The target is a YCII-related domain-containing protein from Actinomycetota: MKYAMLIYGDDSQWVDLPGEEKVKLRAEEMPRWVALFEELQKADPDVSGHELDGRTTAKVVRVRDGERIVTDGPFAETKEVVGGVFLADLPDLDEAIRLASQIPVAEMGSIEIRPVVQ

The starting binder is a nanobody (VHH) of 117 residues: QVQLQESGGGLVQPGGSLRLSCAASGSISPSFDKGWYRQAPGKQRELVAAISSGNNAYYADSVKGRFTISRDNAKNTVYLQMNSLKPEDTAVYYCTAFRARFSPVYWGQGTQVTVSS

Co-folded model of the target and the binder:
């Protein structure tokens, strides 16, 4: 069954970091990302994942009474914002939960898991 | 399909030098961050060095001052210059490429480096 994993975190500490500091943090996380992707690719060779840019790049579009309304920032005013997404075909929800718990962000943020309507 | 191809491994005496190369192709572009891991027999795989698309470099403490990572974006290639090699540097060295958090990490097949007295 295909699942979406929506990764929520606080990007306020990340957005303004110097490039060398971002490389250091990526390098520190990279062994965990490697282990995770090895498992995801074994389960679904077509697994896709995308990091989203910071909350300040977000636009929200609504239509009310025939009028387009565009506002800046994420839809919800929360400390955690969606920063990434995985789509993976996994055996069941228990496996999706197990893999999601290995995402580094899960220790400081949240992973929302939802079955994709098929 | 091989998208990362390592070369330059071999046998070297302690104190010697080697230069590893990793050529990227296919969907792996110069915009990817790149790095080197190594795995010694019976050990876990460990990060050696990484370099961003903007040339910011990171080194593990065990190799600082001895190893230098660099990249040539025109050739889509990353290098690891290894100087003052020690027996504990003996391992299979793997090239990696990654673009962002939450993205797949690509691996080469590995190249053997052996440092023996």

The site combines a helical face of the target, carrying Met30, Trp33, Val34 and Phe37, with strands that contribute Ile7, His50, Glu51 and Phe86. The nanobody starts out gripping it mainly through the CDR3 loop, with help from CDR2 and the framework. Numbering runs sequentially along each chain, not by an antibody scheme. All structures and binding changes here are computed predictions, not experimental observations. Each round mutates the best design so far, called the reference.

Round 1 puts phenylalanine in place of Arg101 in CDR3, and is predicted to be neutral. The arginine lies against the target's Trp33 and holds its Glu51 through a salt bridge and a backbone hydrogen bond. Phenylalanine cannot form that bridge, but the variant's pose is too uncertain to show what might compensate. The starting design remains the reference.

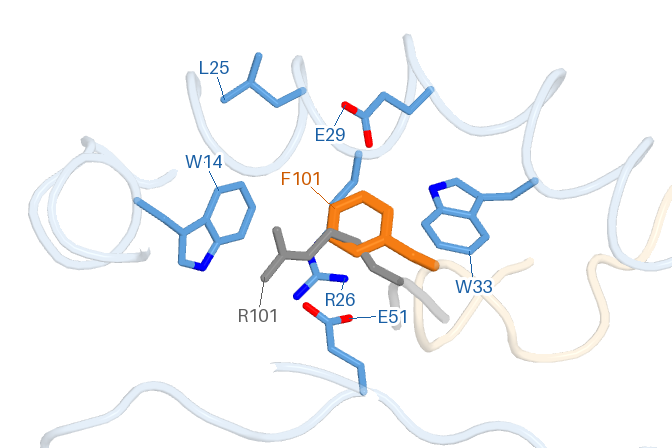
Phenylalanine in place of Arg101 near target Trp33 and Glu51, with the old side chain gray, the new one orange and target residues blue. The close-ups each come from a single predicted structure, whose polar contacts are dashed; some don't hold up in repeat predictions, and the text doesn't count them.

Round 2 pairs phenylalanine in place of Arg101 with isoleucine in place of Gly54, and ranks about the same. Gly54, in CDR2, has no lasting contact to lose. Again the binder cannot be placed reliably, and neither mutation is kept.

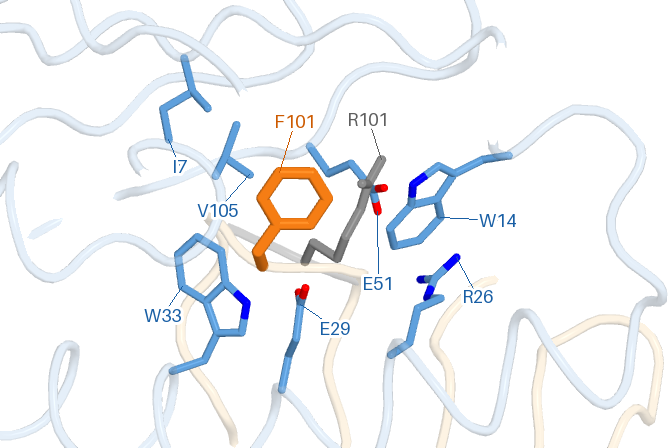
Phenylalanine in place of Arg101, with target Ile7, Trp33, Glu51 and Val105.

Round 3 combines phenylalanine in place of Arg101, serine in place of Phe102 and arginine in place of Pro104. Predicted affinity increases, making this the reference. The pose shifts, and Phe101 takes over much of Phe102's former pocket, against target Ile7, Trp33, Glu51 and Gly84. It also reaches the target's Val105 and pairs its backbone with that of His50. Ser102 only grazes the surface. Where Pro104 rested on target Phe37, Arg104 meets Gln41 and hydrogen bonds to the backbone of Pro45 and Val47. Elsewhere, binder Asp33 gains a salt bridge to target Arg26. Since Phe101 alone is neutral, it may need its neighbor to vacate the pocket, though the three contributions cannot be separated.

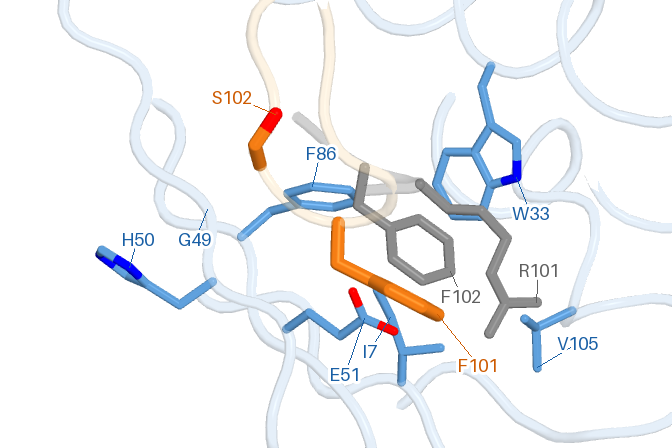
Phenylalanine in place of Arg101 and serine in place of Phe102 near target Ile7, Trp33 and His50, with the old binder laid onto the new pose.

With histidine in place of Phe101, round 4 ranks lower and is set aside. No dependable pose emerges, but a smaller, more polar ring plausibly suits the greasy pocket at target Ile7 and Trp33 less well.

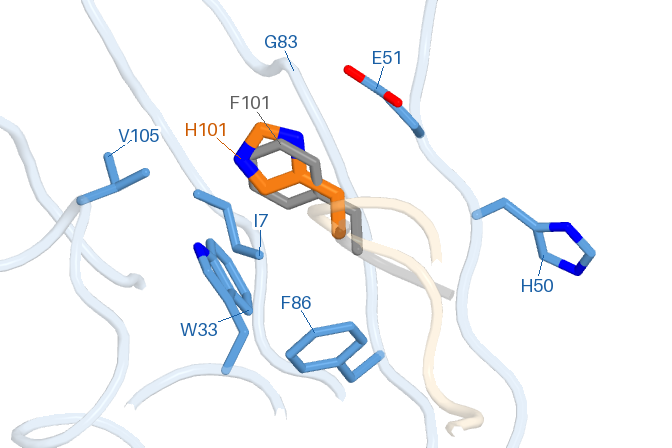
Histidine in place of Phe101, among target Ile7, Trp33, His50 and Phe86.

Round 5 tries isoleucine in place of Ala50, glutamate in place of Tyr58 and asparagine in place of Phe101. Predicted affinity decreases sharply, so the reference stands. Ala50 and Tyr58 had touched target Met30 and Ala27, respectively, and the new contacts are uncertain. Losing the hydrophobic ring at 101 is a likely cause, in line with histidine, but the CDR2 mutations may share the blame.

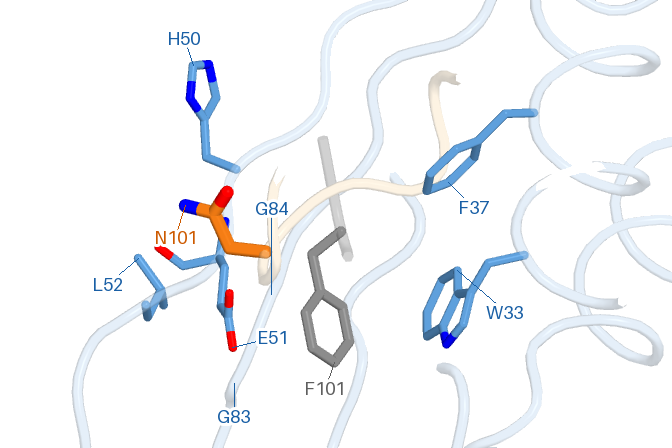
Asparagine in place of Phe101, laid onto the earlier pose near target Trp33, His50 and Glu51.

Arginine in place of Ala100, in round 6, is predicted to be beneficial and is carried forward. Alanine reached only the target's Trp33. Arginine keeps that contact, extends to Trp14 and hydrogen bonds to the backbone of Gln13 and Trp14. Its reach and hydrogen bond donors appear to outweigh the nearby positive charge of target Arg26.

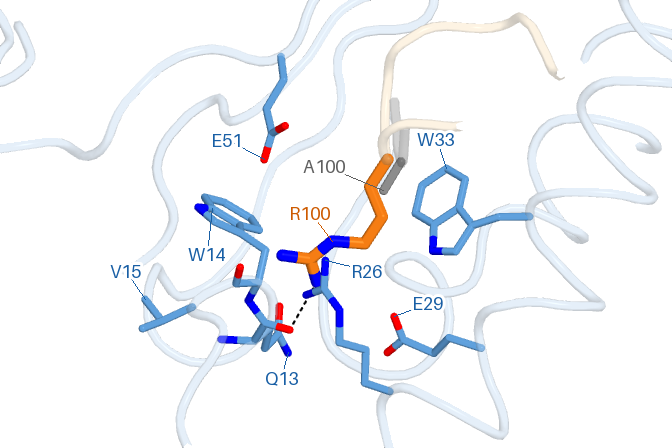
Arginine in place of Ala100, with target Gln13, Trp14, Arg26 and Trp33.

Round 7 brings glycine in place of both Tyr58 and Arg100, plus isoleucine in place of Val105. It ranks far lower and is dropped. Glycine removes the side chains that met target Ala27, Trp14 and Trp33, while isoleucine enlarges a residue already seated against target Val34 and Phe37. Without a trustworthy pose, the lost arginine is only a reasonable suspect.

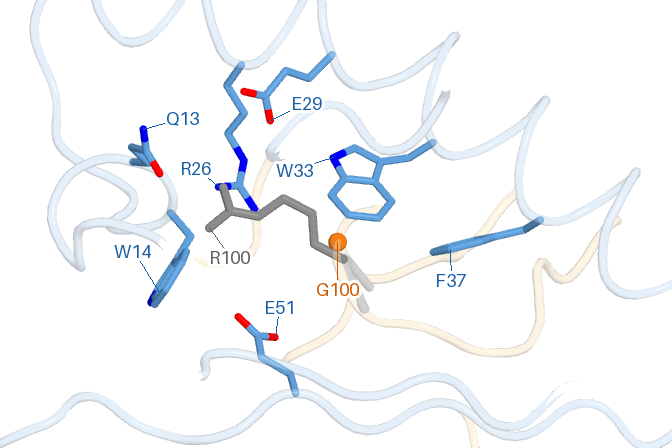
Glycine in place of Arg100, laid onto the earlier pose beside target Gln13, Trp14 and Trp33.

In round 8, phenylalanine in place of Lys34 leaves predicted affinity about level and is not adopted. This CDR1 lysine has no steady partner, and the ring merely brushes target Met30, probably burying little surface.

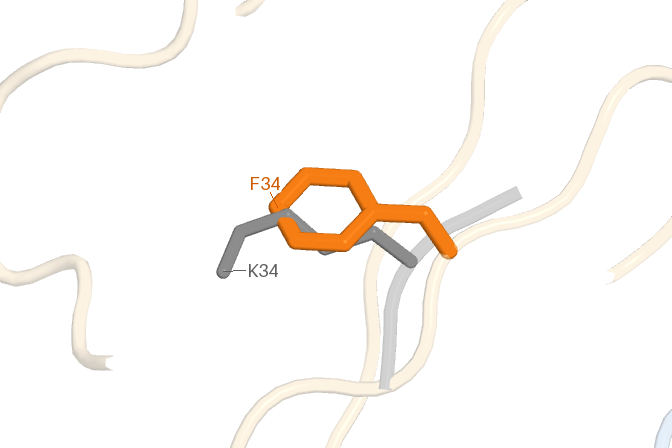
Phenylalanine in place of Lys34, with no target residue close enough to draw.

Round 9 introduces leucine in place of Phe98 and alanine in place of Ser103. Predicted affinity increases greatly, and both join the reference. Leu98 keeps the ring's contacts with target Met30 and Phe37 but gives up Trp33 and Val34. Ala103 stays against target Ser48 and Phe86, losing Val47 and a hydrogen bond to the Gly49 backbone. Binder Phe101 now reaches Phe86 too. Compact nonpolar side chains may let the loop settle better, but the contacts alone do not explain so large a gain.

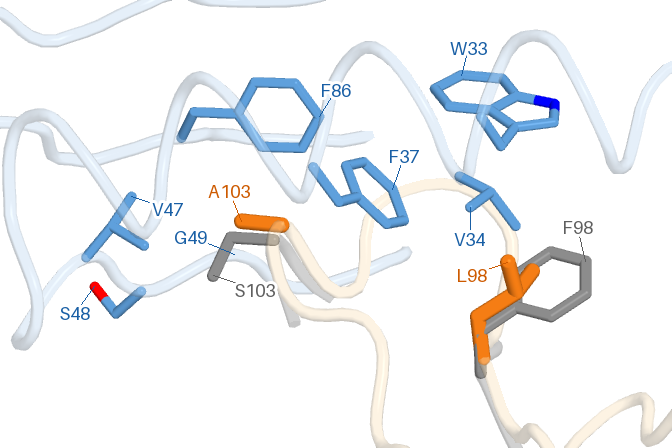
Alanine in place of Ser103 and leucine in place of Phe98, with target Phe37, Ser48 and Phe86.

Round 10 has isoleucine in place of Leu98, tyrosine in place of Ala103 and methionine in place of Arg104. The combination is predicted to be strongly deleterious and is discarded. Its pose is unresolved, but tyrosine could crowd the space beside target Phe86, and methionine's side chain cannot donate hydrogen bonds to the backbone of target Pro45 and Val47.

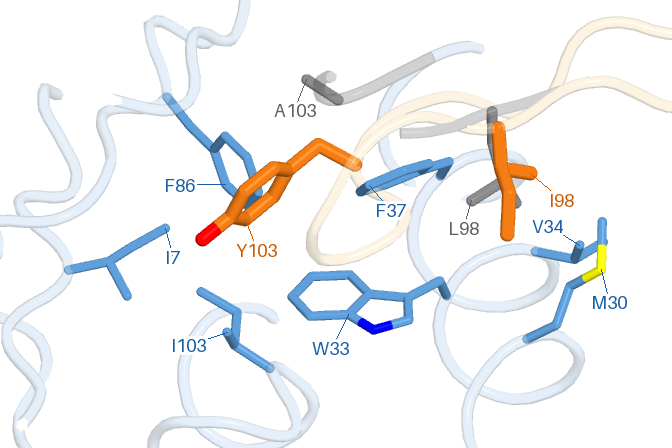
Tyrosine in place of Ala103 and isoleucine in place of Leu98, laid onto the earlier pose near target Met30, Phe37 and Phe86.

Isoleucine in place of Gly54, alone in round 11, makes no real difference to the ranking. Neither residue engages the target steadily, and the glycine stays.

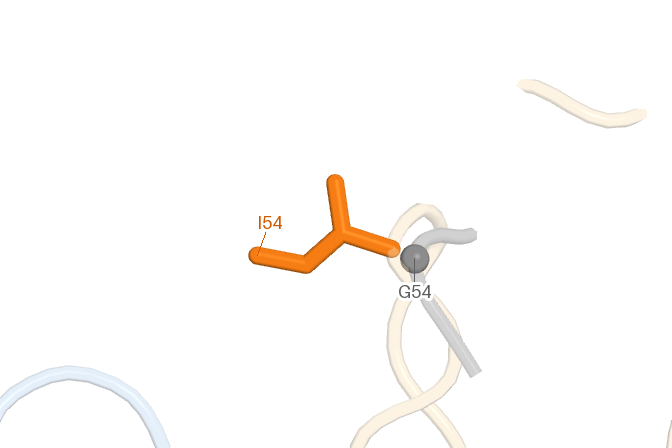
Isoleucine in place of Gly54, with no target residue within drawing range.

Round 12 uses asparagine in place of Gly54, glycine in place of Arg100 and proline in place of Val105. It ranks far lower, leaving the reference unchanged. There is no reliable pose to inspect, but glycine gives up arginine's packing against target Trp33. Proline, with its constrained backbone and missing amide hydrogen, may disturb valine's fit against target Val34 and Phe37 and its backbone hydrogen bond to Gln41.

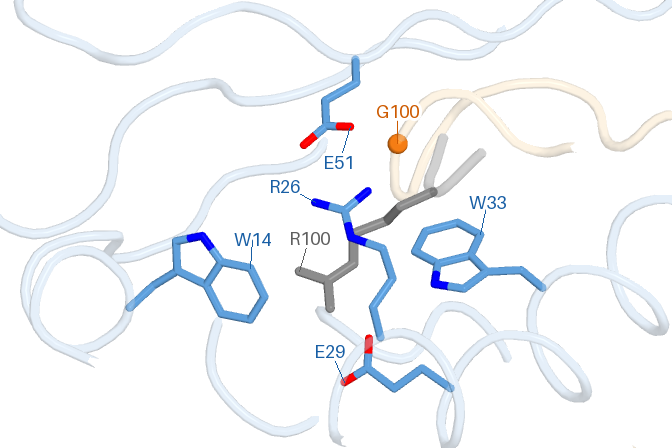
Glycine in place of Arg100, near target Trp14, Arg26, Trp33 and Glu51.

With asparagine in place of Arg100 and isoleucine in place of Arg104, predicted affinity decreases in round 13, so both arginines stay. Asn100 trades contact with target Trp33 for a hydrogen bond to Glu51. Ile104 still touches target Gln41 but loses the bonds to Pro45 and Val47. Removing a positive charge near target Arg26 apparently does not make up for these losses.

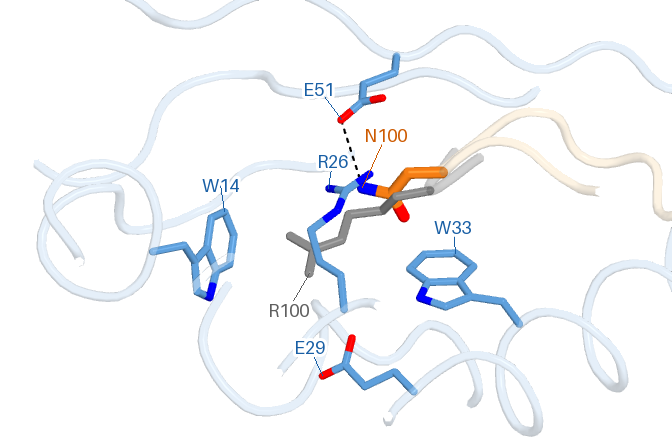
Asparagine in place of Arg100, with target Arg26, Trp33 and Glu51.

Round 14, with valine in place of Ala50 and isoleucine in place of Leu98, is predicted to be neutral, and neither is retained. Val50 sits more fully against target Met30, and Ile98 adds target Trp33 and Val34 to leucine's contacts. More contact does not necessarily mean a higher rank. The tolerance for isoleucine also suggests that round 10's trouble lies at 103 or 104.

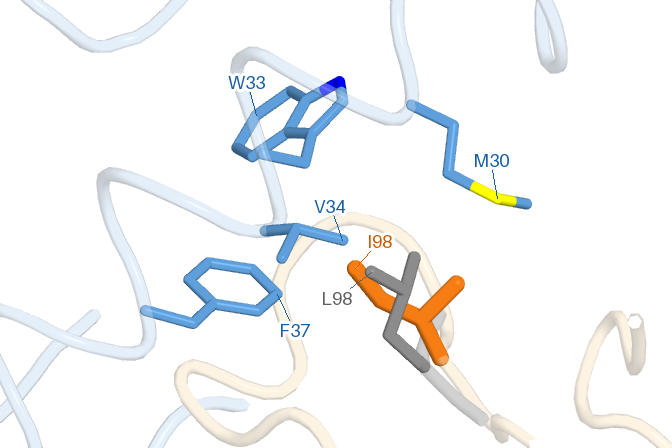
Isoleucine in place of Leu98, facing target Met30, Trp33, Val34 and Phe37.

Round 15 puts tyrosine in place of Leu98, valine in place of Ser102 and tryptophan in place of Ala103. It ranks far lower and is rejected. Tyr98 keeps target Met30 but exchanges Phe37 for Arg26, while Val102, like serine, makes only glancing contact. Trp103 lies against target Phe37, Gly49 and Phe86 and hydrogen bonds to the Gly49 backbone. However, binder Phe101 loses its backbone pairing with His50, Arg100 leaves Trp33, and framework Arg45 loses its salt bridge to target Glu38. The added bulk seems to push the loop out of position.

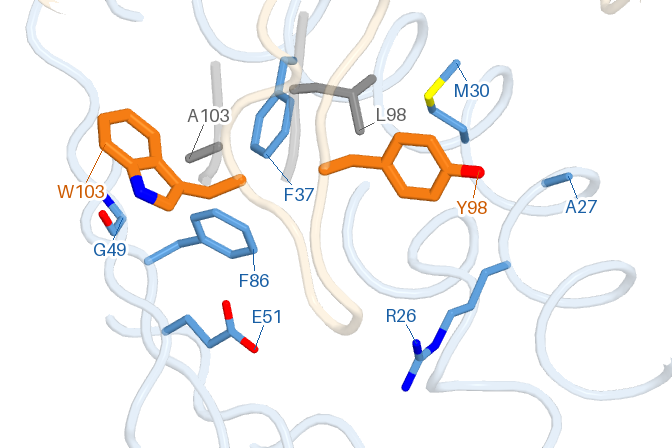
Tryptophan in place of Ala103 and tyrosine in place of Leu98, with target Arg26, Met30, Phe37 and Phe86.

Round 16 combines phenylalanine in place of Lys34, glycine in place of Asn56 and lysine in place of Tyr58. It ranks higher and becomes the reference. Lys58 keeps tyrosine's contact with target Ala27 and adds Glu28, whose negative charge may suit it. Gly56 only skims the helix where asparagine rested on target Val23, and Phe34, like the lysine, hardly reaches Met30. Binder Ser31 gains a backbone hydrogen bond to target Arg26, and Asp33 settles against Arg26 and Met30. Phe34 was neutral earlier, which points toward the CDR2 pair without isolating either.

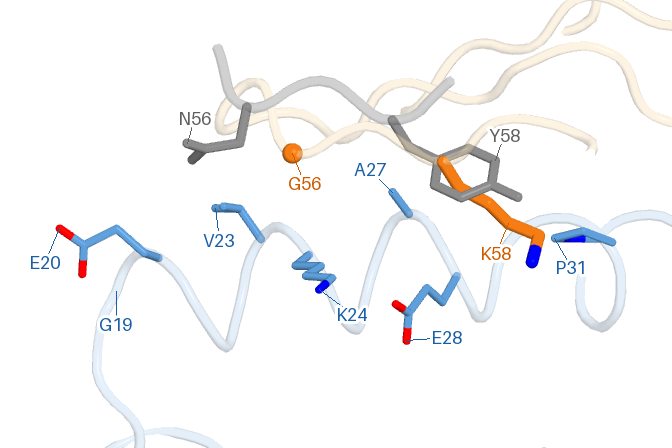
Lysine in place of Tyr58 and glycine in place of Asn56, along target Val23, Lys24, Ala27 and Glu28.

In round 17, glycine in place of Ser102 ranks about level, and serine stays. The backbone hydrogen bond to target Gly49 gives way to light contact with Phe37, Gly49 and Phe86, suggesting that neither this bond nor the hydroxyl is essential.

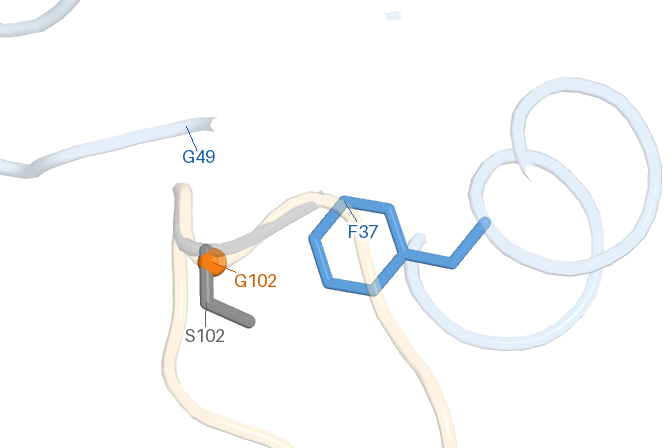
Glycine in place of Ser102, beside target Phe37 and Gly49.

The best design is the one from round 16, which ranks far higher than the start and has a confidently predicted interface: QVQLQESGGGLVQPGGSLRLSCAASGSISPSFDFGWYRQAPGKQRELVAAISSGNGAKYADSVKGRFTISRDNAKNTVYLQMNSLKPEDTAVYYCTALRRFSARVYWGQGTQVTVSS

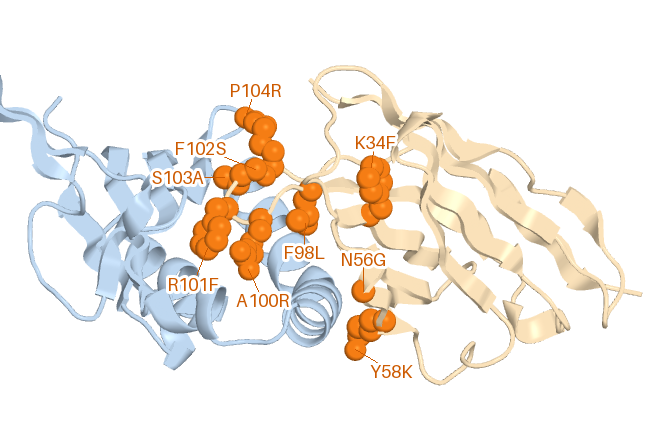
The final complex, with the target pale blue, the binder pale orange and side chains that differ from the start as orange spheres.

Against this target, the predictions favor a CDR3 that seats phenylalanine at 101 against target Ile7 and Trp33, with its backbone paired to His50. Small residues should follow: serine or glycine at 102, and alanine at 103 beside target Phe86. Leucine or isoleucine at 98 and valine at 105 cover the target's hydrophobic helical face. Arginine is favored at 100, where it ends up against target Trp33 with a salt bridge to Glu51, and at 104, where it bonds to the backbone of target Pro45 and Val47.

Around that core, the modelled interface matches charges, with binder Asp33 at target Arg26, Arg45 at Glu38 and Lys58 near Glu28. Hydrophobic mutations at binder positions 34 and 54 offer little alone. The predictions argue against swapping Phe101 for a polar residue and, on the evidence of combined mutations, against bulky aromatics at 103, glycine at 100 and nonpolar replacements for Arg104.